Mutational analysis of a minibinder against CopC

The starting design is a 73-residue minibinder that lays its first helix across a sheet of the copper resistance protein CopC, from Pseudomonadota, and pairs its first strand with the edge of that sheet. All structures and binding effects described here are computed and would need experiments to confirm them.

Target sequence: MTRLMWTVPAVMAALMLMLPHSLLAHAQQEGSDPAHESMIDGSPEQIAVWFDHEMRLTFFEVSGPNGPVDLRQRPGRTPVSRFETAPSNALTPGEYTVRWRGLAEDGHTMFDEFYFTVR

Starting binder sequence: DNDEEAELRMDLEDIPYMIDFFLDTGIYPRLEISKKAYKKLRKKIKKLAKKYGVAFVVREASEDNVYVIVTPA

Structure prediction before any mutation:
């Protein structure tokens, strides 16, 4: 596959030019582990998110088939470009949603989510 | 019903972190919430701002939403 994840398509570049300037200054989720919409075999050893700019996380929660998932670490108060944690107990098979909130470098509150499936 | 209450709780929980961000950085943080949510949370937000020695202002974000912005007292 000639998937060029590092290149912005012309349509995406043009769309970014049309966005309000303040939206382009916001930190954004750049990726996650497990990857968004992925299916993995067994419980992940870590759950992580990273951003294109520093983010001061205020909220990071995982929910699954049995409700909220206990995590070994909560976000600290310092700005980070990557936050990682781990489930306190192995995740059972099912669908999991990770939601986070934070303050970007410019003071805007940001919110996003990603999900994965455990087999 | 329950979704609205949960969202209100999450919006309110952001306020102390916004205050901490302001005190740490000097940058005025902002939270976009619905006008309905603001009307329900206004007194609690004011109480938190007063407790920590800051103030807040409200700016229209859209037809249905406002920004709550932490400012100096």
């Amino acid at each position: 596959m000639t998937r060029l994840m590092w290149t912005v398509p012309a349509v995406m570049a043009a769309l970014m030019l049309m966005l309000p300037h303040s939206l382009l200054a916001h930190a954004q989720q750049e990726g996650s582990d497990p990857a968004h919409e992925s299916m993995i075999d067994g419980s992940p050893e870590q759950i992580a998110v990273w951003f294109d700019h520093e983010m001061r996380l205020t909220f990071f929660e995982v929910s699954g088939p049995n409700g909220p998932v206990d995590l070994r670490q909560r976000p600290g108060r310092t700005p980070v470009s990557r936050f990682e944690t781990a489930p306190s107990n192995a995740l059972t098979p099912g669908e999991y949603t990770v939601r986070w909130r934070g303050l970007a470098e410019d003071g805007h509150t940001m919110f996003d989510e990603f999900y994965f499936t455990v087999r | 019903d329950n979704d609205e209450e949960a969202e209100l709780r999450m919006d309110l929980e952001d306020i102390p972190y916004m205050i901490d961000f302001f005190l740490d950085t000097g940058i005025y943080p902002r939270l976009e919430i619905s006008k309905k949510a603001y009307k329900k949370l206004r007194k609690k937000i004011k109480k938190l701002a007063k407790k920590y020695g800051v103030a807040f202002v409200v700016r229209e974000a859209s037809e249905d939403n406002v920004y709550v912005i932490v400012t100096p007292a």

Along the binder helix, Asp11 and Asp14 form salt bridges with target Arg101, Asp20 with target Arg77, and Asp24 with target Arg56. Binder Met10, Tyr17, Met18 and Phe21 rest against the sheet. Binder Arg30, flanked by Pro29 and Leu31, makes backbone hydrogen bonds with target Gly107 and Thr109. Each step mutates the best binder so far, called the parent sequence.

Step 1 changes Tyr17 to Val, Asp20 to Tyr, Phe21 to Ile and Pro29 to Asn. On the target, the tyrosine touches Thr58, the aspartate Arg77, the phenylalanine Arg56, Leu103 and Gly107, and the proline Gly107. With these mutations in place, the binder is predicted to bind worse. It cannot be placed reliably on the target, and no single mutation can be blamed.

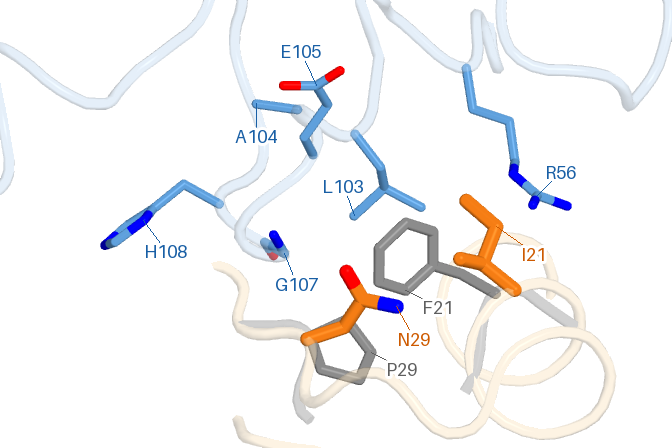
Phe21 to Ile and Pro29 to Asn, overlaid on the earlier pose near target Arg56, Leu103 and Gly107, with old side chains gray, new ones orange and target residues blue. Only one of the repeated predictions is pictured each time, with dashes for its possible hydrogen bonds; the text goes by what most predictions agree on, which may be fewer bonds.

Step 2 changes Asp14 to Ile, replacing a residue that hydrogen-bonds to target Thr58 and pairs with target Arg101. By the model's reckoning, the variant is about as good a binder as the parent sequence, which is retained. Isoleucine lies against target Thr58, Arg101 and Thr109, and the binder's Met10 gains a backbone hydrogen bond to that arginine. These contacts may offset the lost salt bridge.

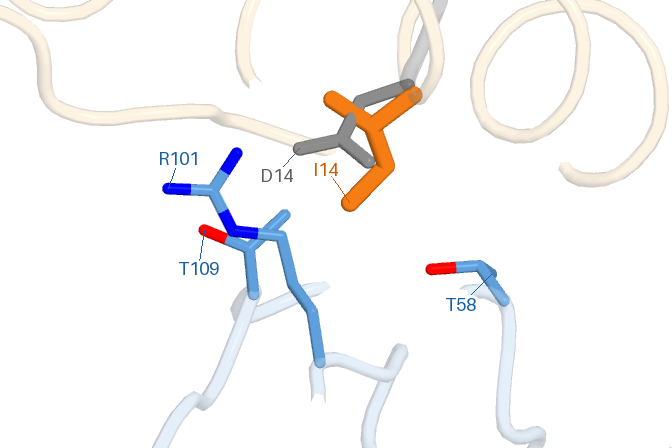
Asp14 to Ile beside target Thr58, Arg101 and Thr109.

Step 3 changes only Phe21 to Ile, where the ring meets target Arg56, Leu103 and Gly107. Predicted binding moves downward, and no dependable pose emerges. A shorter, branched side chain probably cannot cover this patch as an aromatic ring does, despite being hydrophobic.

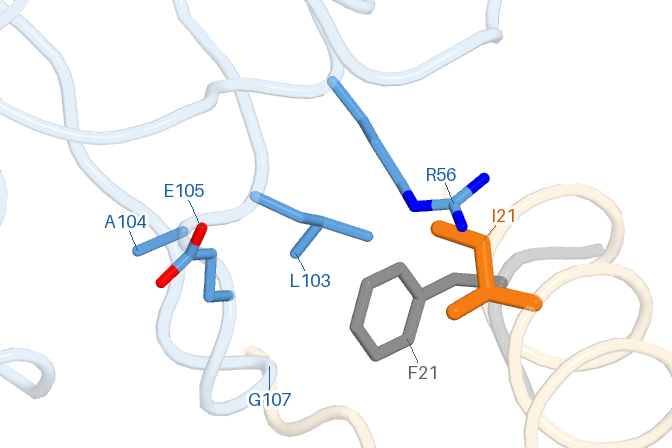
Phe21 to Ile beside target Arg56, Leu103 and Gly107.

Step 4 changes Tyr17 to Asp at the helix position resting on target Thr58. With this mutation, the binder is expected to bind far better, and it becomes the parent sequence. The aspartate still touches target Thr58, while binder Asp24 gains a salt bridge with target Arg77. A small acid may let the helix settle more favorably among the target's arginines.

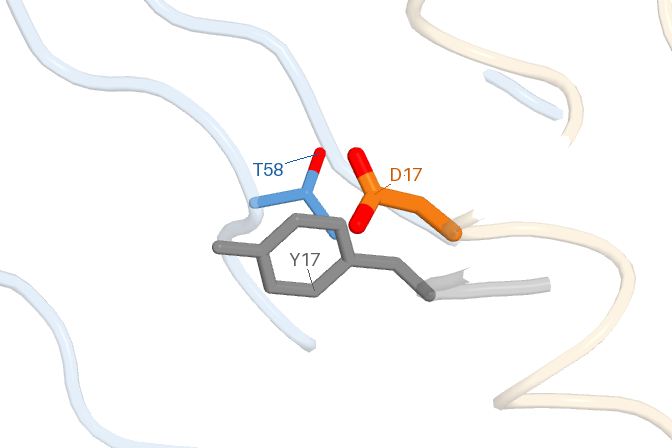
Tyr17 to Asp beside target Thr58.

Step 5 changes Asp14 to Met, removing a salt bridge with target Arg101. The model rates the variant about level with the parent sequence, which stays. Methionine stretches over target Arg101, Gly102, Leu103 and Thr109, and binder Met18 also reaches that threonine. Packing again seems able to stand in for charge here.

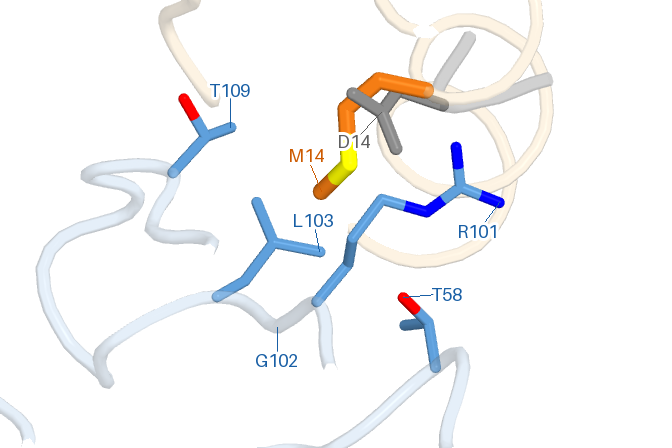
Asp14 to Met beside target Arg101, Gly102, Leu103 and Thr109.

Step 6 changes Tyr28 to Asn and Arg30 to Phe. The loop tyrosine has no lasting contact, while the arginine touches target His108 and takes part in the strand pairing. Computed binding moves neither up nor down, and the pair is not kept. Asparagine grazes target Asp106 and Gly107, and phenylalanine rests on target Gly107 and His108. The pairing survives, presumably because it depends on backbone atoms.

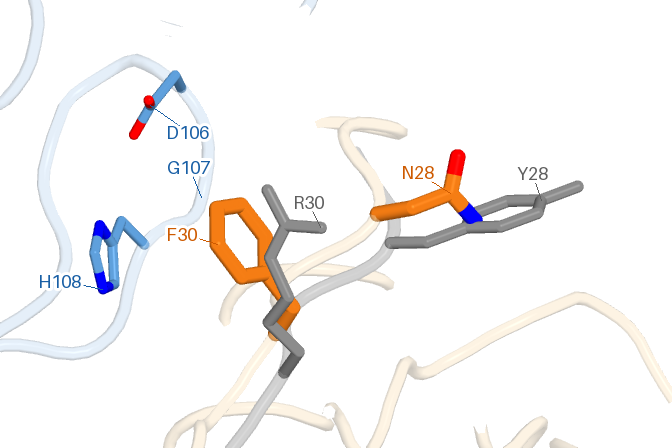
Arg30 to Phe and Tyr28 to Asn near target Asp106, Gly107 and His108.

Step 7 changes Arg30 to Tyr at the same strand position beside target His108. The binder is predicted to bind about the same, so the parent sequence stands. Tyrosine preserves the backbone bonds and touches target His21, Gly107 and His108, suggesting that the site accepts a ring without needing a positive charge.

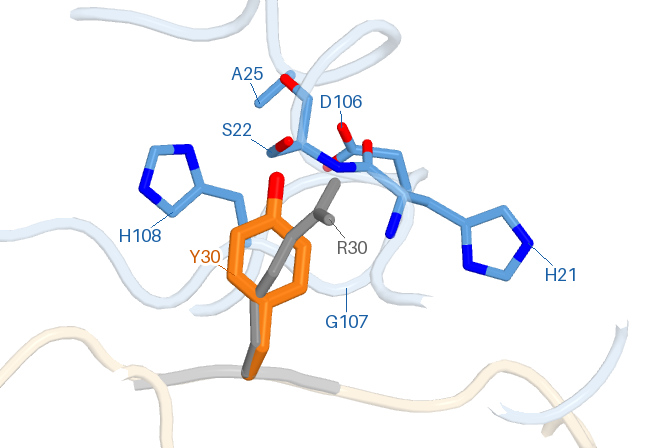
Arg30 to Tyr near target His21, Gly107 and His108, with the old binder overlaid on the new pose.

Step 8 changes Asp11 to Tyr and Leu31 to His. The aspartate only brushes target Arg101, and the leucine sits against target Thr109. By the model's reckoning, this is a weaker binder than the parent sequence. Tyrosine finds no stable partner, while histidine hydrogen-bonds to target Thr109. Binder Glu13 gains a salt bridge with target Arg101, but binder Met10 leaves target Phe59. A polar ring may suit the leucine's place poorly, although neither mutation is isolated.

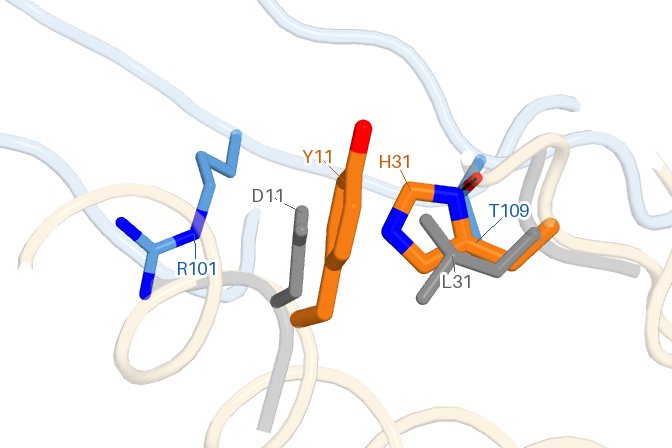
Leu31 to His and Asp11 to Tyr near target Arg101 and Thr109.

Step 9 changes Asp17 to Tyr and Leu31 to Val, at positions touching target Thr58 and Thr109, respectively. Modelled binding moves downward. Both contacts persist and the tyrosine also reaches target Arg77, but the pose shifts. Despite new contacts elsewhere, binder Asp20 loses its salt bridge with target Arg56, and binder Asp24 its bridge with target Arg77. Together with step 4, this suggests that the bulky ring keeps the helix's acids from their partners.

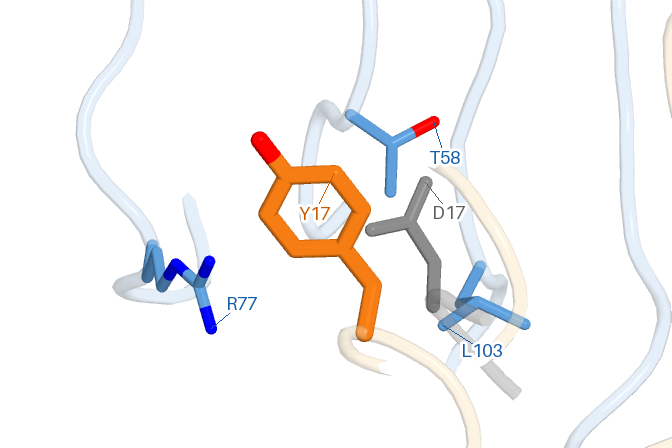
Asp17 to Tyr near target Thr58, Arg77 and Leu103, with the old binder overlaid on the new pose.

Step 10 changes Asp17 to Glu, Met18 to Phe, Phe21 to Tyr and Arg30 to Met. On the target, the aspartate touches Thr58, the methionine skims Leu103 and Thr109, the phenylalanine covers Leu103 and Gly107, and the arginine pairs with the sheet edge. The binder is expected to bind far worse and has no reliable placement. Larger side chains at binder positions 17 and 18 might crowd the interface, but the effects cannot be separated.

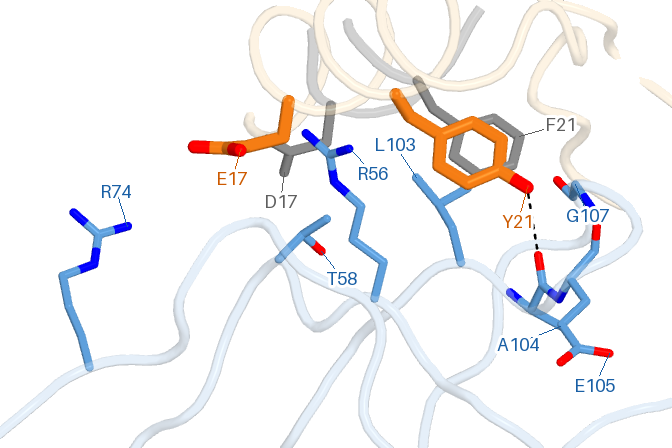
Phe21 to Tyr and Asp17 to Glu near target Arg56, Thr58 and Leu103.

Step 11 changes Phe21 to Ile and Arg30 to Trp, replacing the ring on target Leu103 and Gly107 and the side chain on target His108. The model makes this a far weaker binder than the parent sequence, with no trustworthy pose. Isoleucine is already unfavorable alone, so the tryptophan's share is uncertain.

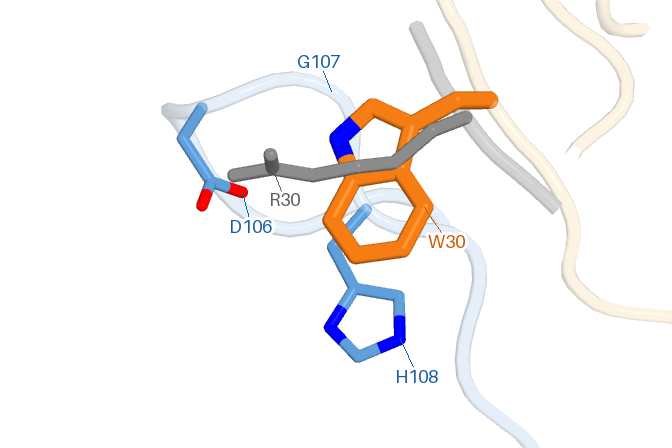
Arg30 to Trp near target Asp106, Gly107 and His108.

Step 12 changes Asp11 to Leu, Asp14 to Met, Arg30 to Phe and Glu63 to Lys. The first aspartate brushes target Arg101 and the second forms a salt bridge with it, the arginine touches target His108, and the loop glutamate has no regular partner. Predicted binding moves upward, and all four mutations enter the parent sequence. In a shifted pose, binder Met10 and Met14 reach target Phe111, binder Glu13 pairs with target Arg101, and binder Asp17 hydrogen-bonds to target Thr58. The new phenylalanine keeps the strand pairing, while the leucine and lysine make no lasting contact. Added nonpolar packing with a replacement salt bridge may explain the gain, which belongs to the combination.

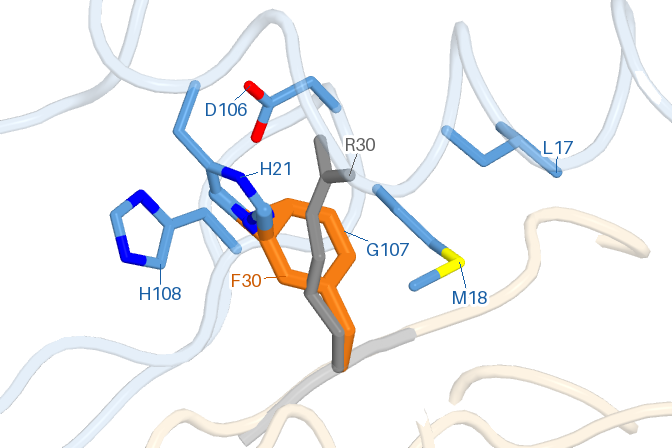
Arg30 to Phe near target His21, Gly107 and His108, with the old binder overlaid on the new pose.

Step 13 changes Met14 to Glu, Phe21 to Tyr, Pro29 to Gln and Ile69 to Val. On the target, the methionine touches Arg101 and Phe111, the phenylalanine Arg56, Leu103 and Gly107, and the proline Gly107, while the isoleucine has no regular contact. The binder is predicted to bind far worse, and its pose is unresolved. A charge beside target Phe111 could be costly, though the other mutations may contribute.

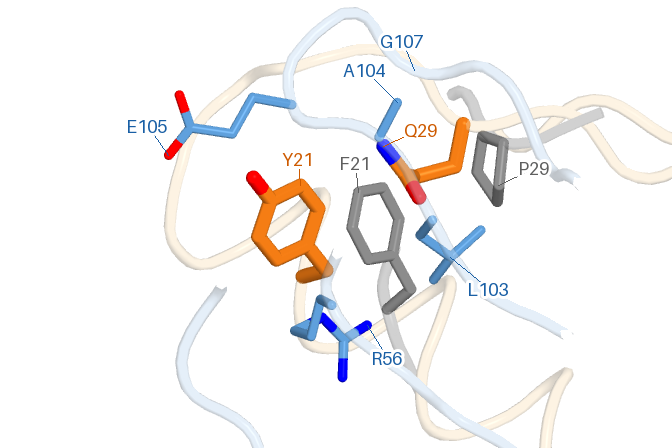
Phe21 to Tyr and Pro29 to Gln near target Arg56, Leu103 and Gly107.

Step 14 changes Met10 to Tyr, Glu13 to Ser, Asp24 to Pro and Thr25 to Trp, all in the first helix. On the target, the methionine touches Arg101 and Phe111, the glutamate pairs with Arg101, the aspartate pairs with Arg56 and Arg77, and the threonine grazes Arg56. By the model's reckoning, the variant binds far more weakly and cannot be docked with confidence. Lost acids and a helix-disrupting proline are plausible causes.

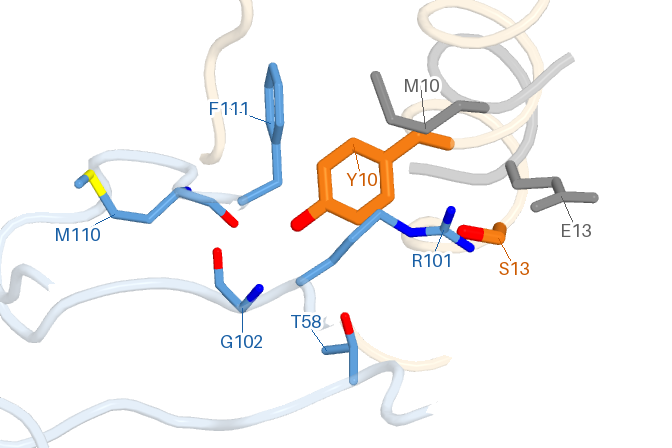
Met10 to Tyr and Glu13 to Ser, overlaid on the earlier pose near target Arg101 and Phe111.

Step 15 changes Met14 to Tyr, Met18 to Asn, Phe21 to Leu and Phe30 to Leu. Their target contacts include Phe111, Thr109, Leu103 and His108, respectively. Computed binding moves sharply downward, leaving no credible pose. Reshaping so much of the nonpolar face at once probably spoils its fit.

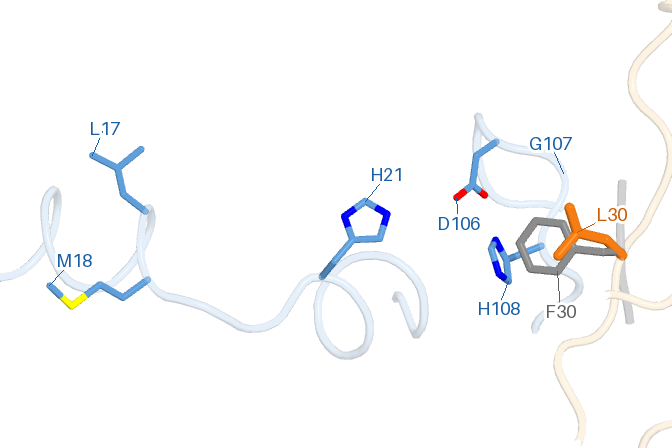
Phe30 to Leu near target His21, Gly107 and His108.

Step 16 changes Pro16 to Val and Leu23 to Phe, two helix positions without sustained target contact. With both in place, the binder is expected to bind better, and it becomes the parent sequence. Neither new residue engages the target, so contacts do not explain the gain. Replacing a proline restores a backbone hydrogen-bond donor and may steady the helix, but that mutation is not tested alone.

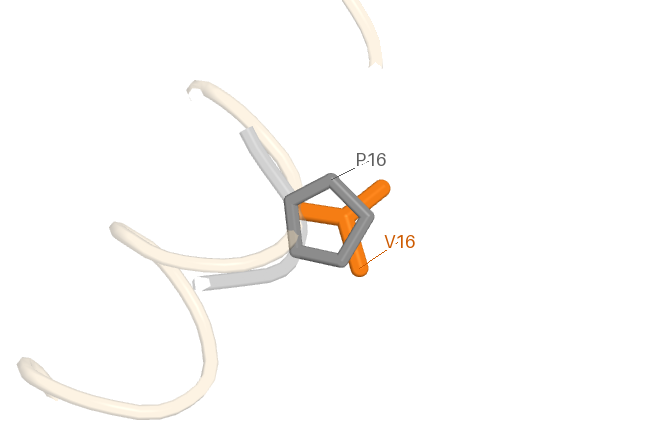
Pro16 to Val, with no target residue close enough to be drawn.

Step 17 changes Phe21 to Tyr and Ile27 to Val. The ring covers target Arg56, Leu103 and Gly107, and the loop isoleucine skims target Glu105 through Gly107. The model finds the variant about as good as the parent sequence, which is retained. Tyrosine stays against target Arg56 and Leu103 and hydrogen-bonds to the backbone of target Ala104, while valine keeps the light loop contacts. The ring appears to be what matters, so this tyrosine alone is unlikely to explain steps 10 and 13.

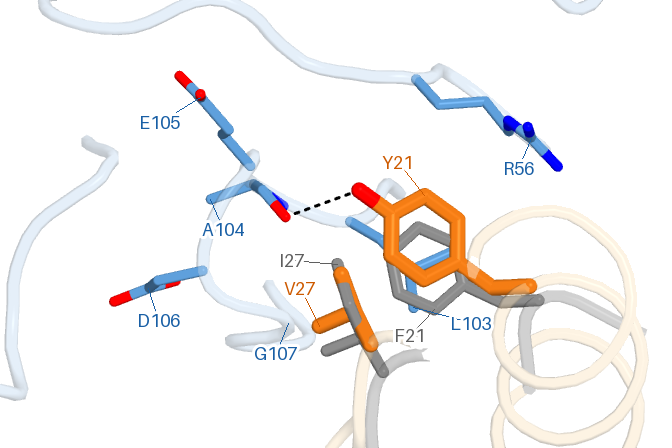
Phe21 to Tyr and Ile27 to Val near target Arg56, Leu103, Ala104 and Asp106.

Step 18 changes Tyr28 to Asn, Pro29 to Ala, Arg59 to Glu and Asp64 to Gly. The tyrosine brushes target Leu17, the proline touches target Gly107, the arginine grazes target Met18, and the aspartate has no stable partner. Predicted binding stays about level, and the set is not adopted. Alanine keeps the proline's contact, asparagine skims target Asp106 and Gly107, and the other two do not engage. These side chains seem largely peripheral.

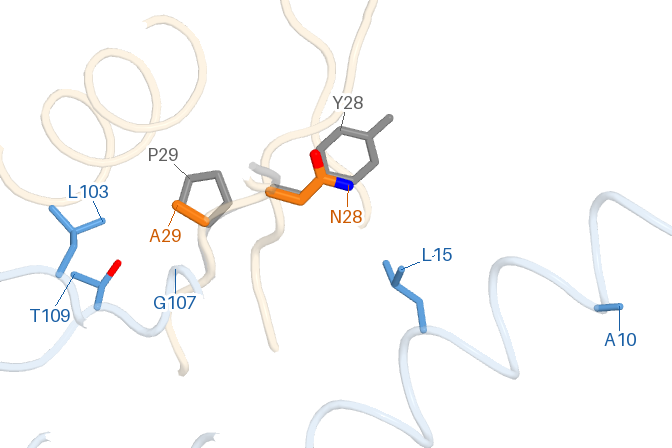
Pro29 to Ala and Tyr28 to Asn near target Leu103, Gly107 and Thr109.

Step 19 changes Asp17 to Asn, Met18 to Asn, Asp20 to Thr and Leu31 to Tyr. The first aspartate hydrogen-bonds to target Thr58, the second pairs with target Arg56 and Arg77, and both nonpolar residues touch target Thr109. The binder is predicted to bind far worse, with no settled pose. Losing negative charge while disturbing the packing is a likely reason.

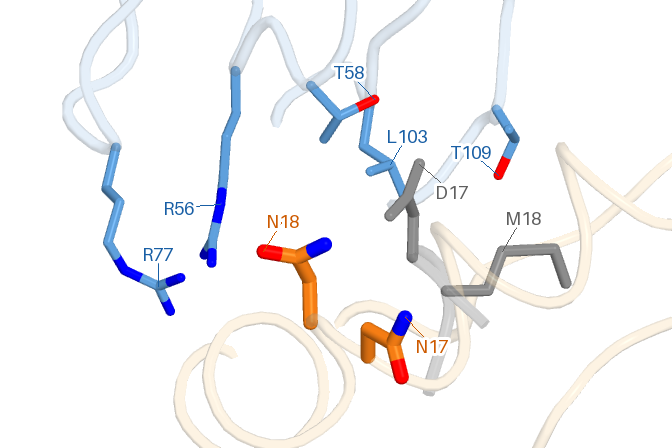
Met18 to Asn and Asp17 to Asn, overlaid on the earlier pose near target Thr58, Leu103 and Thr109.

The best design is the one from step 16, with a confidently modelled interface and predicted binding far better than at the start. It carries Asp11 to Leu, Asp14 to Met, Pro16 to Val, Tyr17 to Asp, Leu23 to Phe, Arg30 to Phe and Glu63 to Lys.

Final binder sequence: DNDEEAELRMLLEMIVDMIDFFFDTGIYPFLEISKKAYKKLRKKIKKLAKKYGVAFVVREASKDNVYVIVTPA

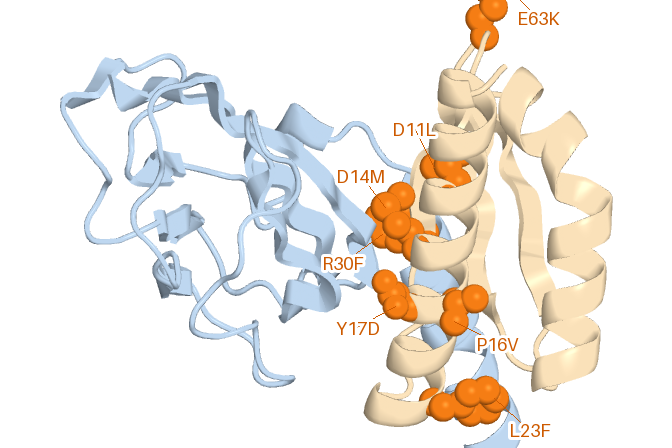
The final complex, with the target pale blue, the binder pale orange and side chains that differ from the start as orange spheres.

The predictions favor a helix that offers acids to the target's arginines, with binder Glu13 facing target Arg101 and binder Asp20 and Asp24 facing target Arg56 and Arg77. Aspartate in place of tyrosine at binder position 17, over target Thr58, gives the clearest individual gain. Binder position 21 favors an aromatic ring, phenylalanine or tyrosine, against target Arg56 and Leu103. Binder Met10, Met14, Met18 and Leu31 supply nonpolar cover for target Phe111 and Thr109, while binder position 30 pairs through its backbone and accepts arginine, phenylalanine or tyrosine. In the binder, the predictions disfavor isoleucine at 21, tyrosine at 17 and combinations that strip acids or remodel several packing residues together. More tentatively, since these mutations occur only alongside others, they favor keeping binder Leu31 and leaving proline out of the binding helix.